# Nanobody variants against UmoC

The starting design is a 126-residue nanobody that sits with all three binding loops on a largely helical face of its target, UmoC.

Target sequence: MKELLLTTLCLLSLPAIAMTEKAEQETANALVSGDYQQLRNVAYGMETGSFGHDHNPIAACALRRVILLVNSDKVDMTDFNNEAIACRKIEVTDNQQAWETAFTIAKSISATKKK

Starting design: EVQLVESGGGLVQPGGSLRLSCAASGRTFLPLFEAWYRQAPGKGRELVAGIVIQGGTEYADSVKGRFTISRDNAKNTLYLQMNSLRPEDTAVYYCVAEYLISGSSGSNRGGSVAYWGQGTLVTVSS

Predicted complex (target, then binder):
């Protein structure tokens, strides 16, 4: 037990992370629900490449913007800071794409939350 | 790379029905927005119907009540059921889909990308 824990921690201190089916499903669920916490979890996973997500900084930046746009009743200073941090990690030339993706997602969430 | 292929167009009499299909192939992730646009001769493209990943739909006023957009996730296929067709529905119909793209290396695009099909002609004429 003890060696397995130590080995696991050391080996996981690094490498490439491939997207898992679970992370894919969590992303779909967050987009469908627009849920504040589900979106934050997915955005973090994409930003860091953790919890089974691929490292996807453009999408992470976009999702942080979605959170601000569709969950304004729940957002606080941490959410604004998280957007700034995530979106600073992408190239300036990708910033427009991150906004376009965010607007697409936010509009779809807003349109379907009510008929 | 994603390819969208429309089918189901053709010649139909006024009052008739057609069902258009748009099959997506290639490496997709999550379809954020899918839609049918149409372009009549000499006119610009206009939105006919759209569907979002959450299931919400929207329709142009001119087709509301006659057309129905739907999606089969298992087949990764978008449909447009067109009923009570009119001569003014004559157009080339285009499928469009915007996907959230995986962050895996390979393509390295990230974010989302929109793809367009090549179009299928619908002619409504007696």
């Amino acid at each position: 037990m003890k060696e397995l824990l130590l080995t696991t921690l050391c080996l996981l201190s690094l490498p490439a992370i491939a997207m898992t089916e679970k992370a894919e499903q969590e992303t779909a669920n967050a987009l469908v629900s627009g849920d504040y916490q589900q979106l934050r979890n997915v955005a973090y996973g994409m930003e860091t490449g953790s919890f089974g997500h691929d490292h996807n900084p453009i999408a992470a930046c976009a999702l942080r913007r979605v959170i601000l746009l569709v969950n304004s009743d729940k957002v606080d200073m941490t959410d604004f800071n998280n957007e700034a941090i995530a979106c600073r990690k992408i190239e300036v030339t990708d910033n427009q794409q991150a906004w376009e993706t965010a607007f697409t997602i936010a509009k779809s969430i807003s349109a379907t939350k009510k008929k | 790379e994603v390819q969208l292929v429309e089918s189901g167009g053709g010649l139909v009499q006024p009052g008739g029905s057609l069902r258009l299909s748009c099959a997506a192939s290639g490496r997709t992730f999550l379809p954020l927005f899918e839609a049918w646009y149409r372009q009549a001769p000499g006119k610009g493209r206009e939105l006919v119907a759209g569907i979002v990943i959450q299931g919400g739909t929207e329709y142009a006023d001119s087709v509301k009540g006659r057309f129905t957009i739907s999606r089969d996730n298992a087949k990764n296929t978008l449909y447009l059921q067109m009923n009570s067709l009119r001569p003014e529905d004559t157009a080339v119909y285009y499928c469009v889909a915007e996907y959230l793209i995986s962050g895996s290396s390979g393509s390295n695009r990230g974010g989302s990308v929109a793809y367009w099909g090549q179009g299928t002609l619908v002619t409504v004429s007696s």

Numbering is sequential along each chain, not by an antibody scheme. In CDR1, Phe29 and Leu30 cover target residues between Met19 and Ala28, while Leu32 meets target Thr104 and Ile105. CDR2 rests against target Leu31, Val32, Ser108 and Thr112. CDR3 hydrogen-bonds to target Asp54, Asn56, Gln97, Thr101 and Thr104.

All structures and binding outcomes here are computed, not measured in an assay. Each design is built from and compared with the baseline, the best design so far.

## Design 1: L32E and G103F

L32E with G103F gives a large predicted loss. Binder Leu32 lies against target Thr104 and Ile105, and binder Gly103 skims the target's Asp54–Asn56 loop. The variant cannot be placed reliably, so a buried charge or a crowded loop is only a possible cause.

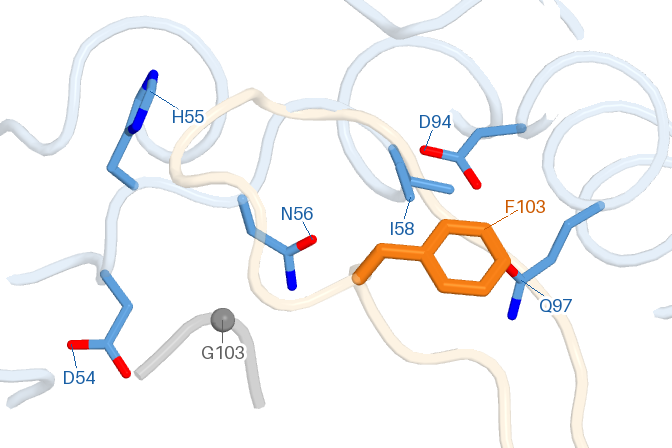
G103F overlaid on the baseline pose near target Asp54, His55 and Asn56, with the old side chain gray, the new one orange and target residues blue. The close-ups each come from a single predicted structure, whose polar contacts are dashed; the description keeps to bonds found in a majority of the models.

## Design 2: Q54L

With Q54L, the modelled interaction gets weaker. Binder Gln54 hydrogen-bonds to target Ser108 and the backbone of target Leu31. A leucine side chain cannot make such bonds, which may matter, though its placement is uncertain.

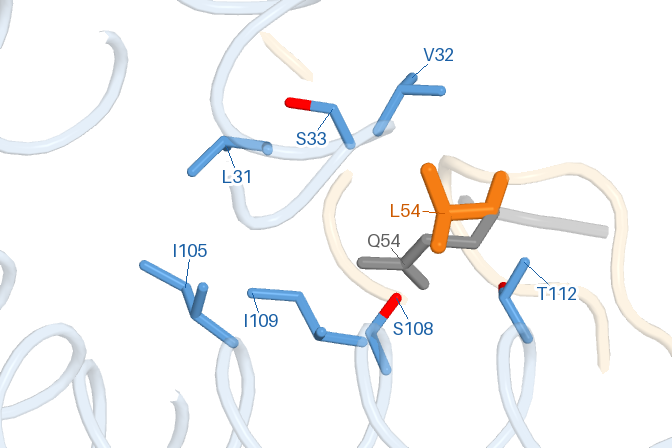
Q54L among target Leu31, Val32, Ser108 and Thr112.

## Design 3: G110E

G110E brings a predicted loss. The backbone of binder Gly110 hydrogen-bonds to target Gln97. No dependable pose emerges with glutamate, whose length or charge may fit this part of CDR3 poorly.

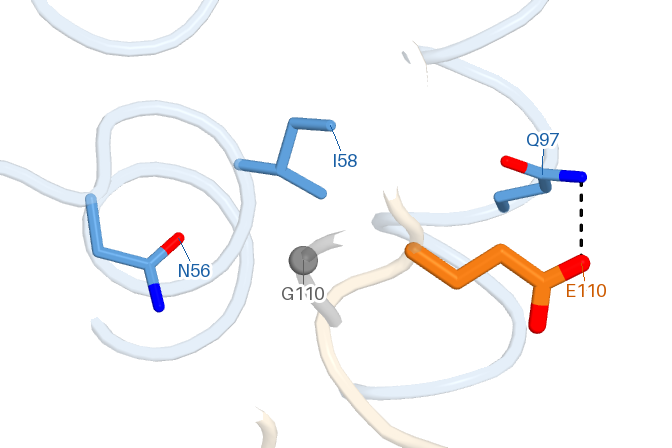
G110E beside target Asn56, Ile58 and Gln97.

## Design 4: F29R and G110S

Pairing F29R with G110S weakens the modelled interaction. A charged chain replaces the binder ring that covers target Met19, Glu24 and Thr27, while serine replaces the glycine bonded to target Gln97. The new pose is unsettled, and either change could be responsible.

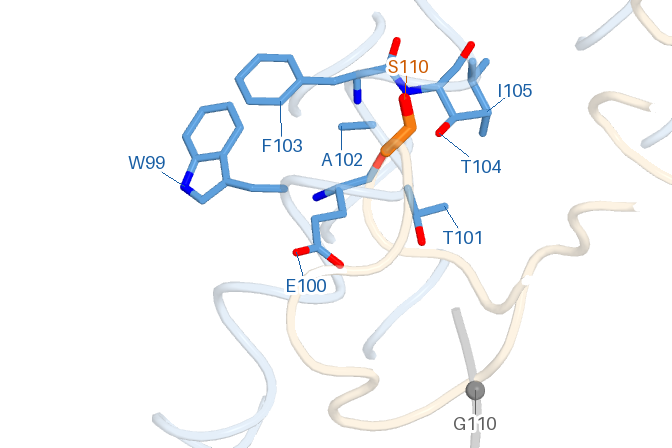
G110S overlaid on the baseline pose, with target Trp99 through Ile105 drawn.

## Design 5: F33V, G103Y and S112T

F33V, G103Y and S112T together produce a predicted loss. Binder Phe33 and Gly103 only graze the target, whereas binder Ser112 hydrogen-bonds to target Gln97 and Thr101. Threonine's extra methyl might disturb those bonds, but the pose is too uncertain to tell and no change is isolated.

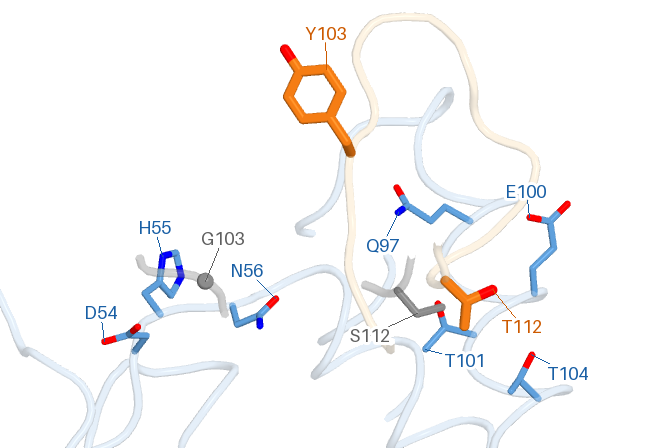
S112T and G103Y overlaid on the baseline pose near target Asp54, Asn56, Gln97 and Thr101.

## Design 6: L30I and G111K

Under L30I and G111K, the modelled interaction is weaker. Binder Leu30 rests on target Thr27 and Ala28, and binder Gly111 lies near target Ile58, Ala59 and Thr101. Altered branching or lysine's bulk could spoil the fit, though no trustworthy pose shows this.

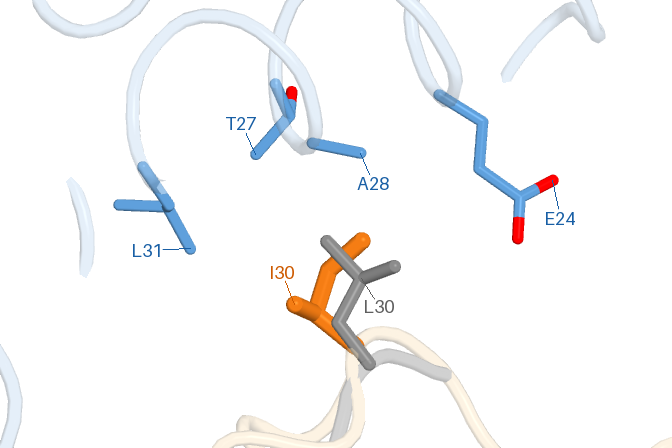
L30I beside target Glu24, Thr27, Ala28 and Leu31.

## Design 7: L100T and G110Q

L100T plus G110Q is a predicted loss. Binder Leu100 lightly contacts a mostly nonpolar patch including target Leu31, Met46 and Ala59. Threonine offers it less hydrophobic surface, and glutamine adds bulk beside target Gln97. The variant's contacts remain unresolved, and the starting design stays the baseline.

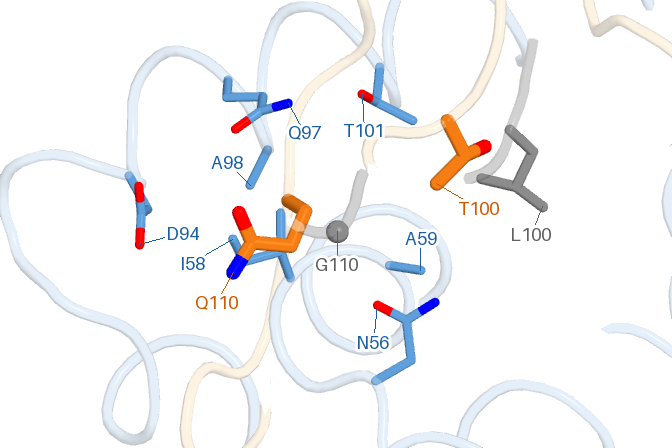
L100T and G110Q overlaid on the baseline pose near target Ile58, Ala59, Gln97 and Thr101.

## Design 8: I101R and G103P

With I101R and G103P, the modelled interaction gets stronger. Binder Arg101 keeps isoleucine's backbone hydrogen bond to target Asn56, and binder Pro103 settles against Asn56, which glycine only brushed. Proline may also stiffen the loop in a useful shape, but neither change is tested alone. Both enter the baseline.

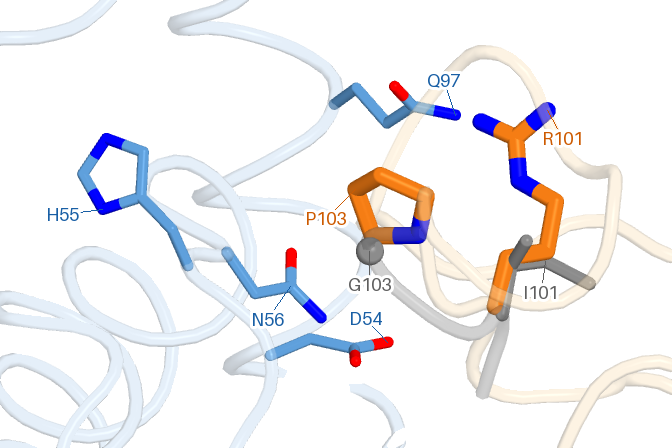
G103P and I101R near target Asp54, His55 and Asn56.

## Design 9: V52Y

V52Y yields a predicted gain. Binder Val52 contacts target Ser108, while tyrosine extends along the helix to Lys107 and Ala111 as well. The ring's broader coverage appears to outweigh a lost hydrogen bond between binder Gln54 and the target Leu31 backbone. Tyr52 is carried forward.

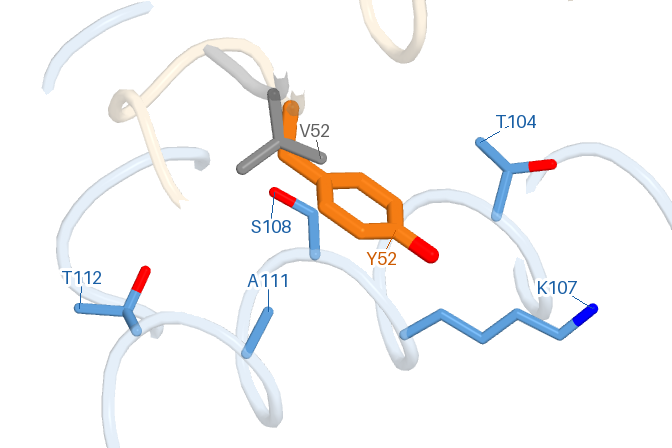
V52Y against target Lys107, Ser108 and Ala111.

## Design 10: F29K and S112L

F29K and S112L make the modelled interaction much weaker. Binder Lys29 trades aromatic packing for a salt bridge with target Glu24. Binder Leu112 touches target Thr101 and Thr104 but lacks serine's hydrogen bonds. Binder Leu30 also loses its packing, and binder Glu98 its bond to target Thr104. A further salt bridge, from binder Glu58 to target Lys107, evidently does not compensate.

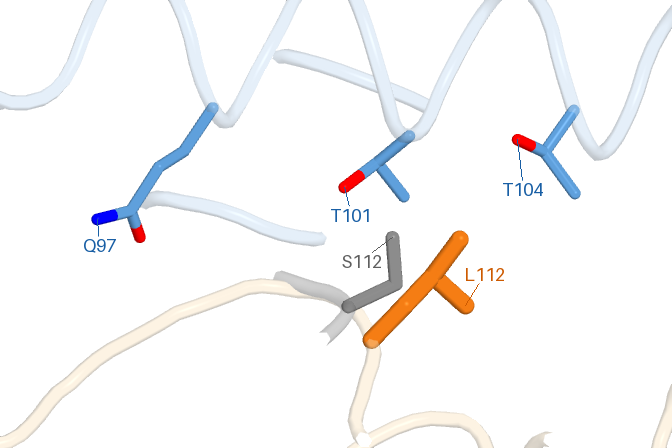
S112L beside target Gln97, Thr101 and Thr104.

## Design 11: R101Y and S112G

Combining R101Y with S112G causes a large predicted loss. Binder Tyr101 meets target Met19 in place of the backbone bond to Asn56, and binder Gly112 hardly reaches target Gln97 and Thr101. The pose shifts: binder Leu100 gains contact with target Ala59, but CDR1 loses packing against target Met19 and Thr27. Weakened CDR3 anchoring may explain the movement.

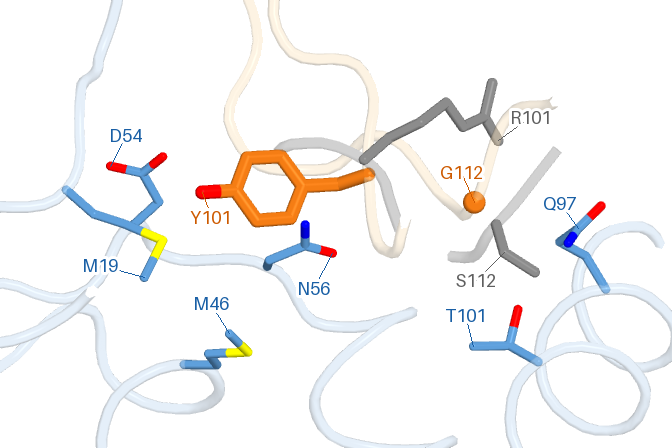
S112G and R101Y with target Met19, Asn56, Gln97 and Thr101.

## Design 12: G111T and V113I

After G111T and V113I, the modelled interaction is far weaker. Binder Thr111 presses against target Ile58, Ala59 and Thr101, while binder position 113 makes no lasting contact either way. Hydrogen bonds disappear between binder Ser104 and the target Met19 backbone, and between the binder Ser112 backbone and target Thr101. The added bulk may push CDR3 out of alignment.

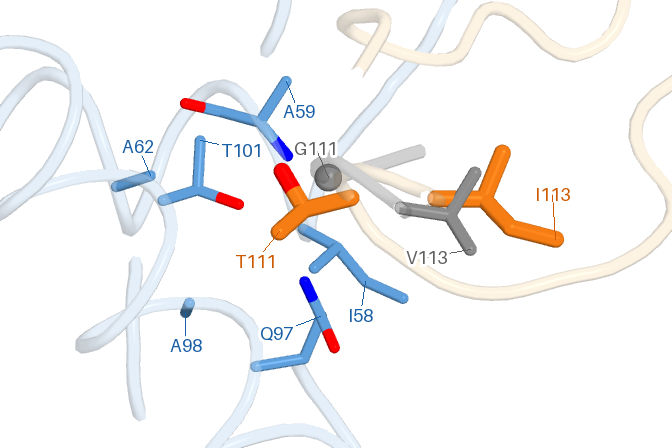
G111T and V113I near target Ile58, Ala59 and Thr101.

## Design 13: Q54A, R109M and G110A

Q54A, R109M and G110A deliver a predicted gain. Binder Ala54 gives up glutamine's side-chain bonds, by now to target Ser108 and Thr112, but nestles against target Val32 and Ser108 and bonds to Ser108 through its backbone. Binder Met109 exchanges a salt bridge with target Asp94 for nonpolar contact with Pro57. Binder Ala110 only skims target Ile58 and Gln97. Close packing may repay the lost polar contacts, though no single change can be credited. All three join the baseline.

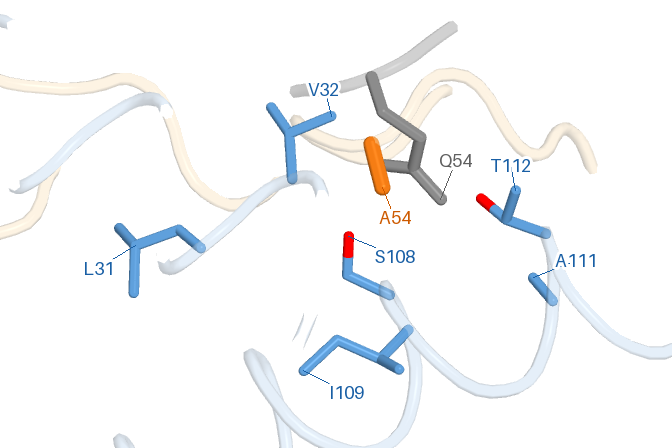
Q54A among target Val32, Ser108 and Thr112.

## Design 14: S112L

S112L alone gives a large predicted loss. Leucine keeps the backbone bond to target Gln97 and adds contact with Thr104, but removes the hydroxyl that bonds to target Thr101. Binder Leu30 loses its packing, and binder Ala54 its bond to target Ser108, suggesting that the larger side chain disturbs how the other loops sit.

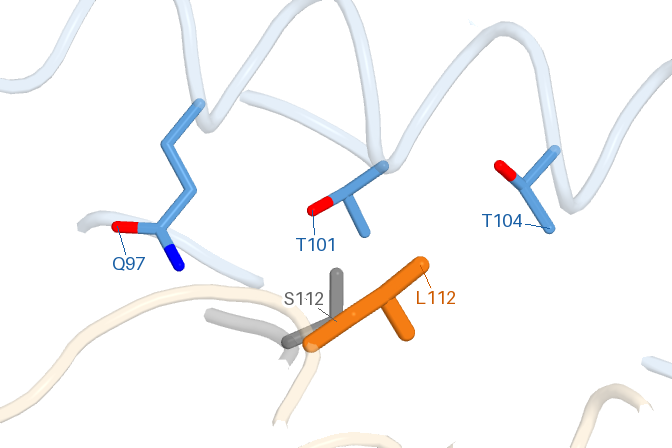
S112L next to target Gln97, Thr101 and Thr104.

## Design 15: L30H and G56W

L30H with G56W weakens the modelled interaction sharply. Binder His30 bonds to target Gln25 and keeps Ala28 but leaves Thr27. Binder Trp56 lies against target Lys107 and Ala111, where glycine made little contact. The pose moves, and binder Arg27 gains bonds to target Met19 and Glu24. Meanwhile binder Phe29 leaves target Met19 and Thr27, and binder Tyr52 slides from target Lys107 to Thr104. The new contacts seem to displace more valuable ones.

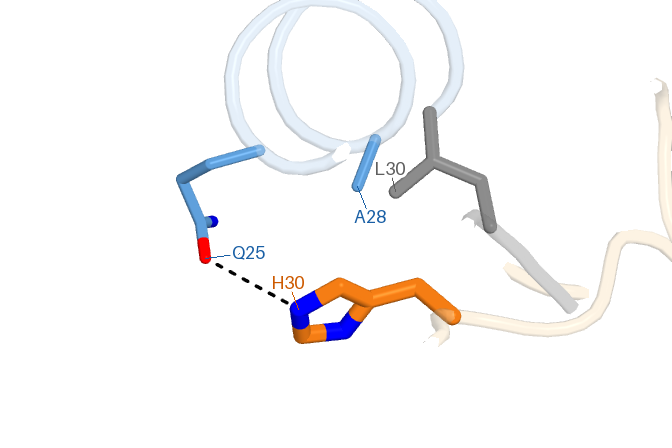
L30H near target Gln25 and Ala28, with the baseline binder overlaid on the new pose.

## Design 16: Y52T and S112L

For Y52T with S112L, the predicted loss is large. The binder gives up both the ring spanning target Lys107, Ser108 and Ala111 and the hydroxyl bonded to target Thr101. The new contacts cannot be assigned reliably, but S112L is already costly alone.

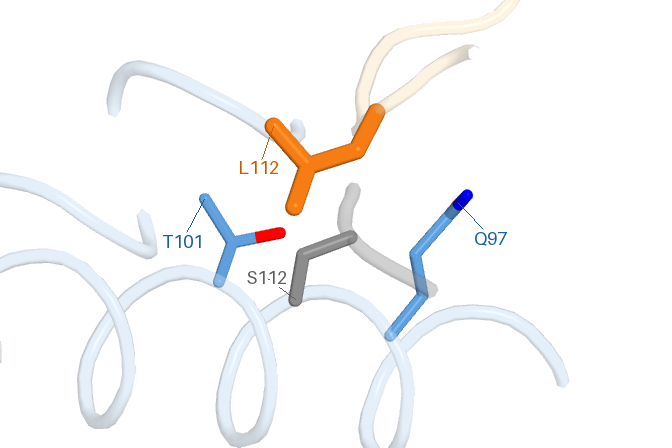
S112L with target Gln97 and Thr101.

## Design 17: Y52Q

Y52Q leaves the modelled interaction much weaker. Glutamine retains target Ser108 but not Lys107 or Ala111, and binder Glu98 loses its hydrogen bond and packing with target Thr104. A flexible polar chain apparently cannot stand in for the broad ring.

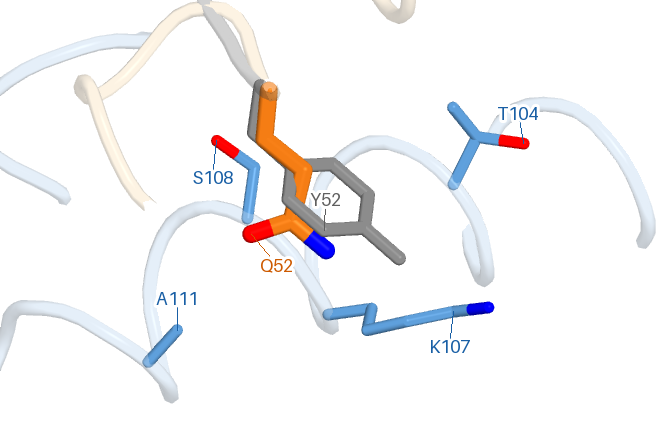
Y52Q beside target Thr104, Lys107, Ser108 and Ala111.

## The final design: V52Y, Q54A, I101R, G103P, R109M and G110A

Design 13 ranks best overall, with a large predicted gain over the start.

Final sequence: EVQLVESGGGLVQPGGSLRLSCAASGRTFLPLFEAWYRQAPGKGRELVAGIYIAGGTEYADSVKGRFTISRDNAKNTLYLQMNSLRPEDTAVYYCVAEYLRSPSSGSNMAGSVAYWGQGTLVTVSS

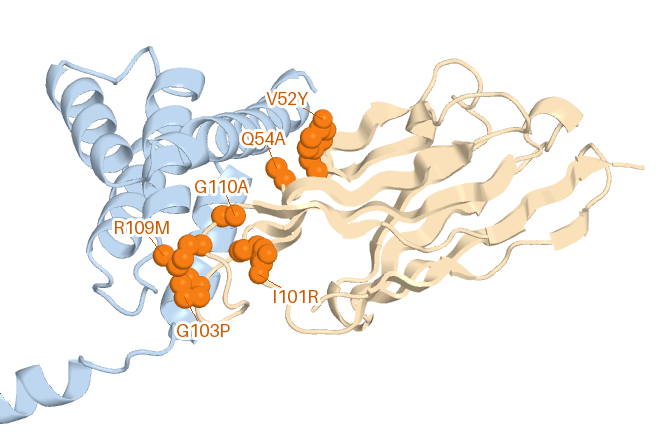
The final complex, with UmoC pale blue, the binder pale orange and side chains that differ from the start as orange spheres.

## What UmoC wants from a binder

The predictions favor hydrophobic cover on the target helices from binder Phe29, Leu30, Leu32 and Ile53, although none of these is changed in isolation. The clearest preferences are a broad ring at binder position 52, where tyrosine beats valine and glutamine, and a small hydroxyl side chain at 112, facing target Thr101. Every design replacing binder Ser112 loses, with leucine alone enough for a large predicted loss.

They also favor preserving the hydrogen bonds from binder Glu98 to target Thr104, and from binder Ser102, Ser104 and the Arg101 backbone to target Asp54 and Asn56. Compact Ala54 and Ala110, rigid Pro103 and nonpolar Met109 suit the binder, though, like Arg101, only as tested in combinations.

The predictions argue against leucine at binder position 54, glutamate at 110 and, less directly, positive charge at 29 or added bulk at 111. Extra salt bridges or packing bring no predicted gain when they come at the cost of CDR1's seating or CDR3's hydrogen bonds around Ser112.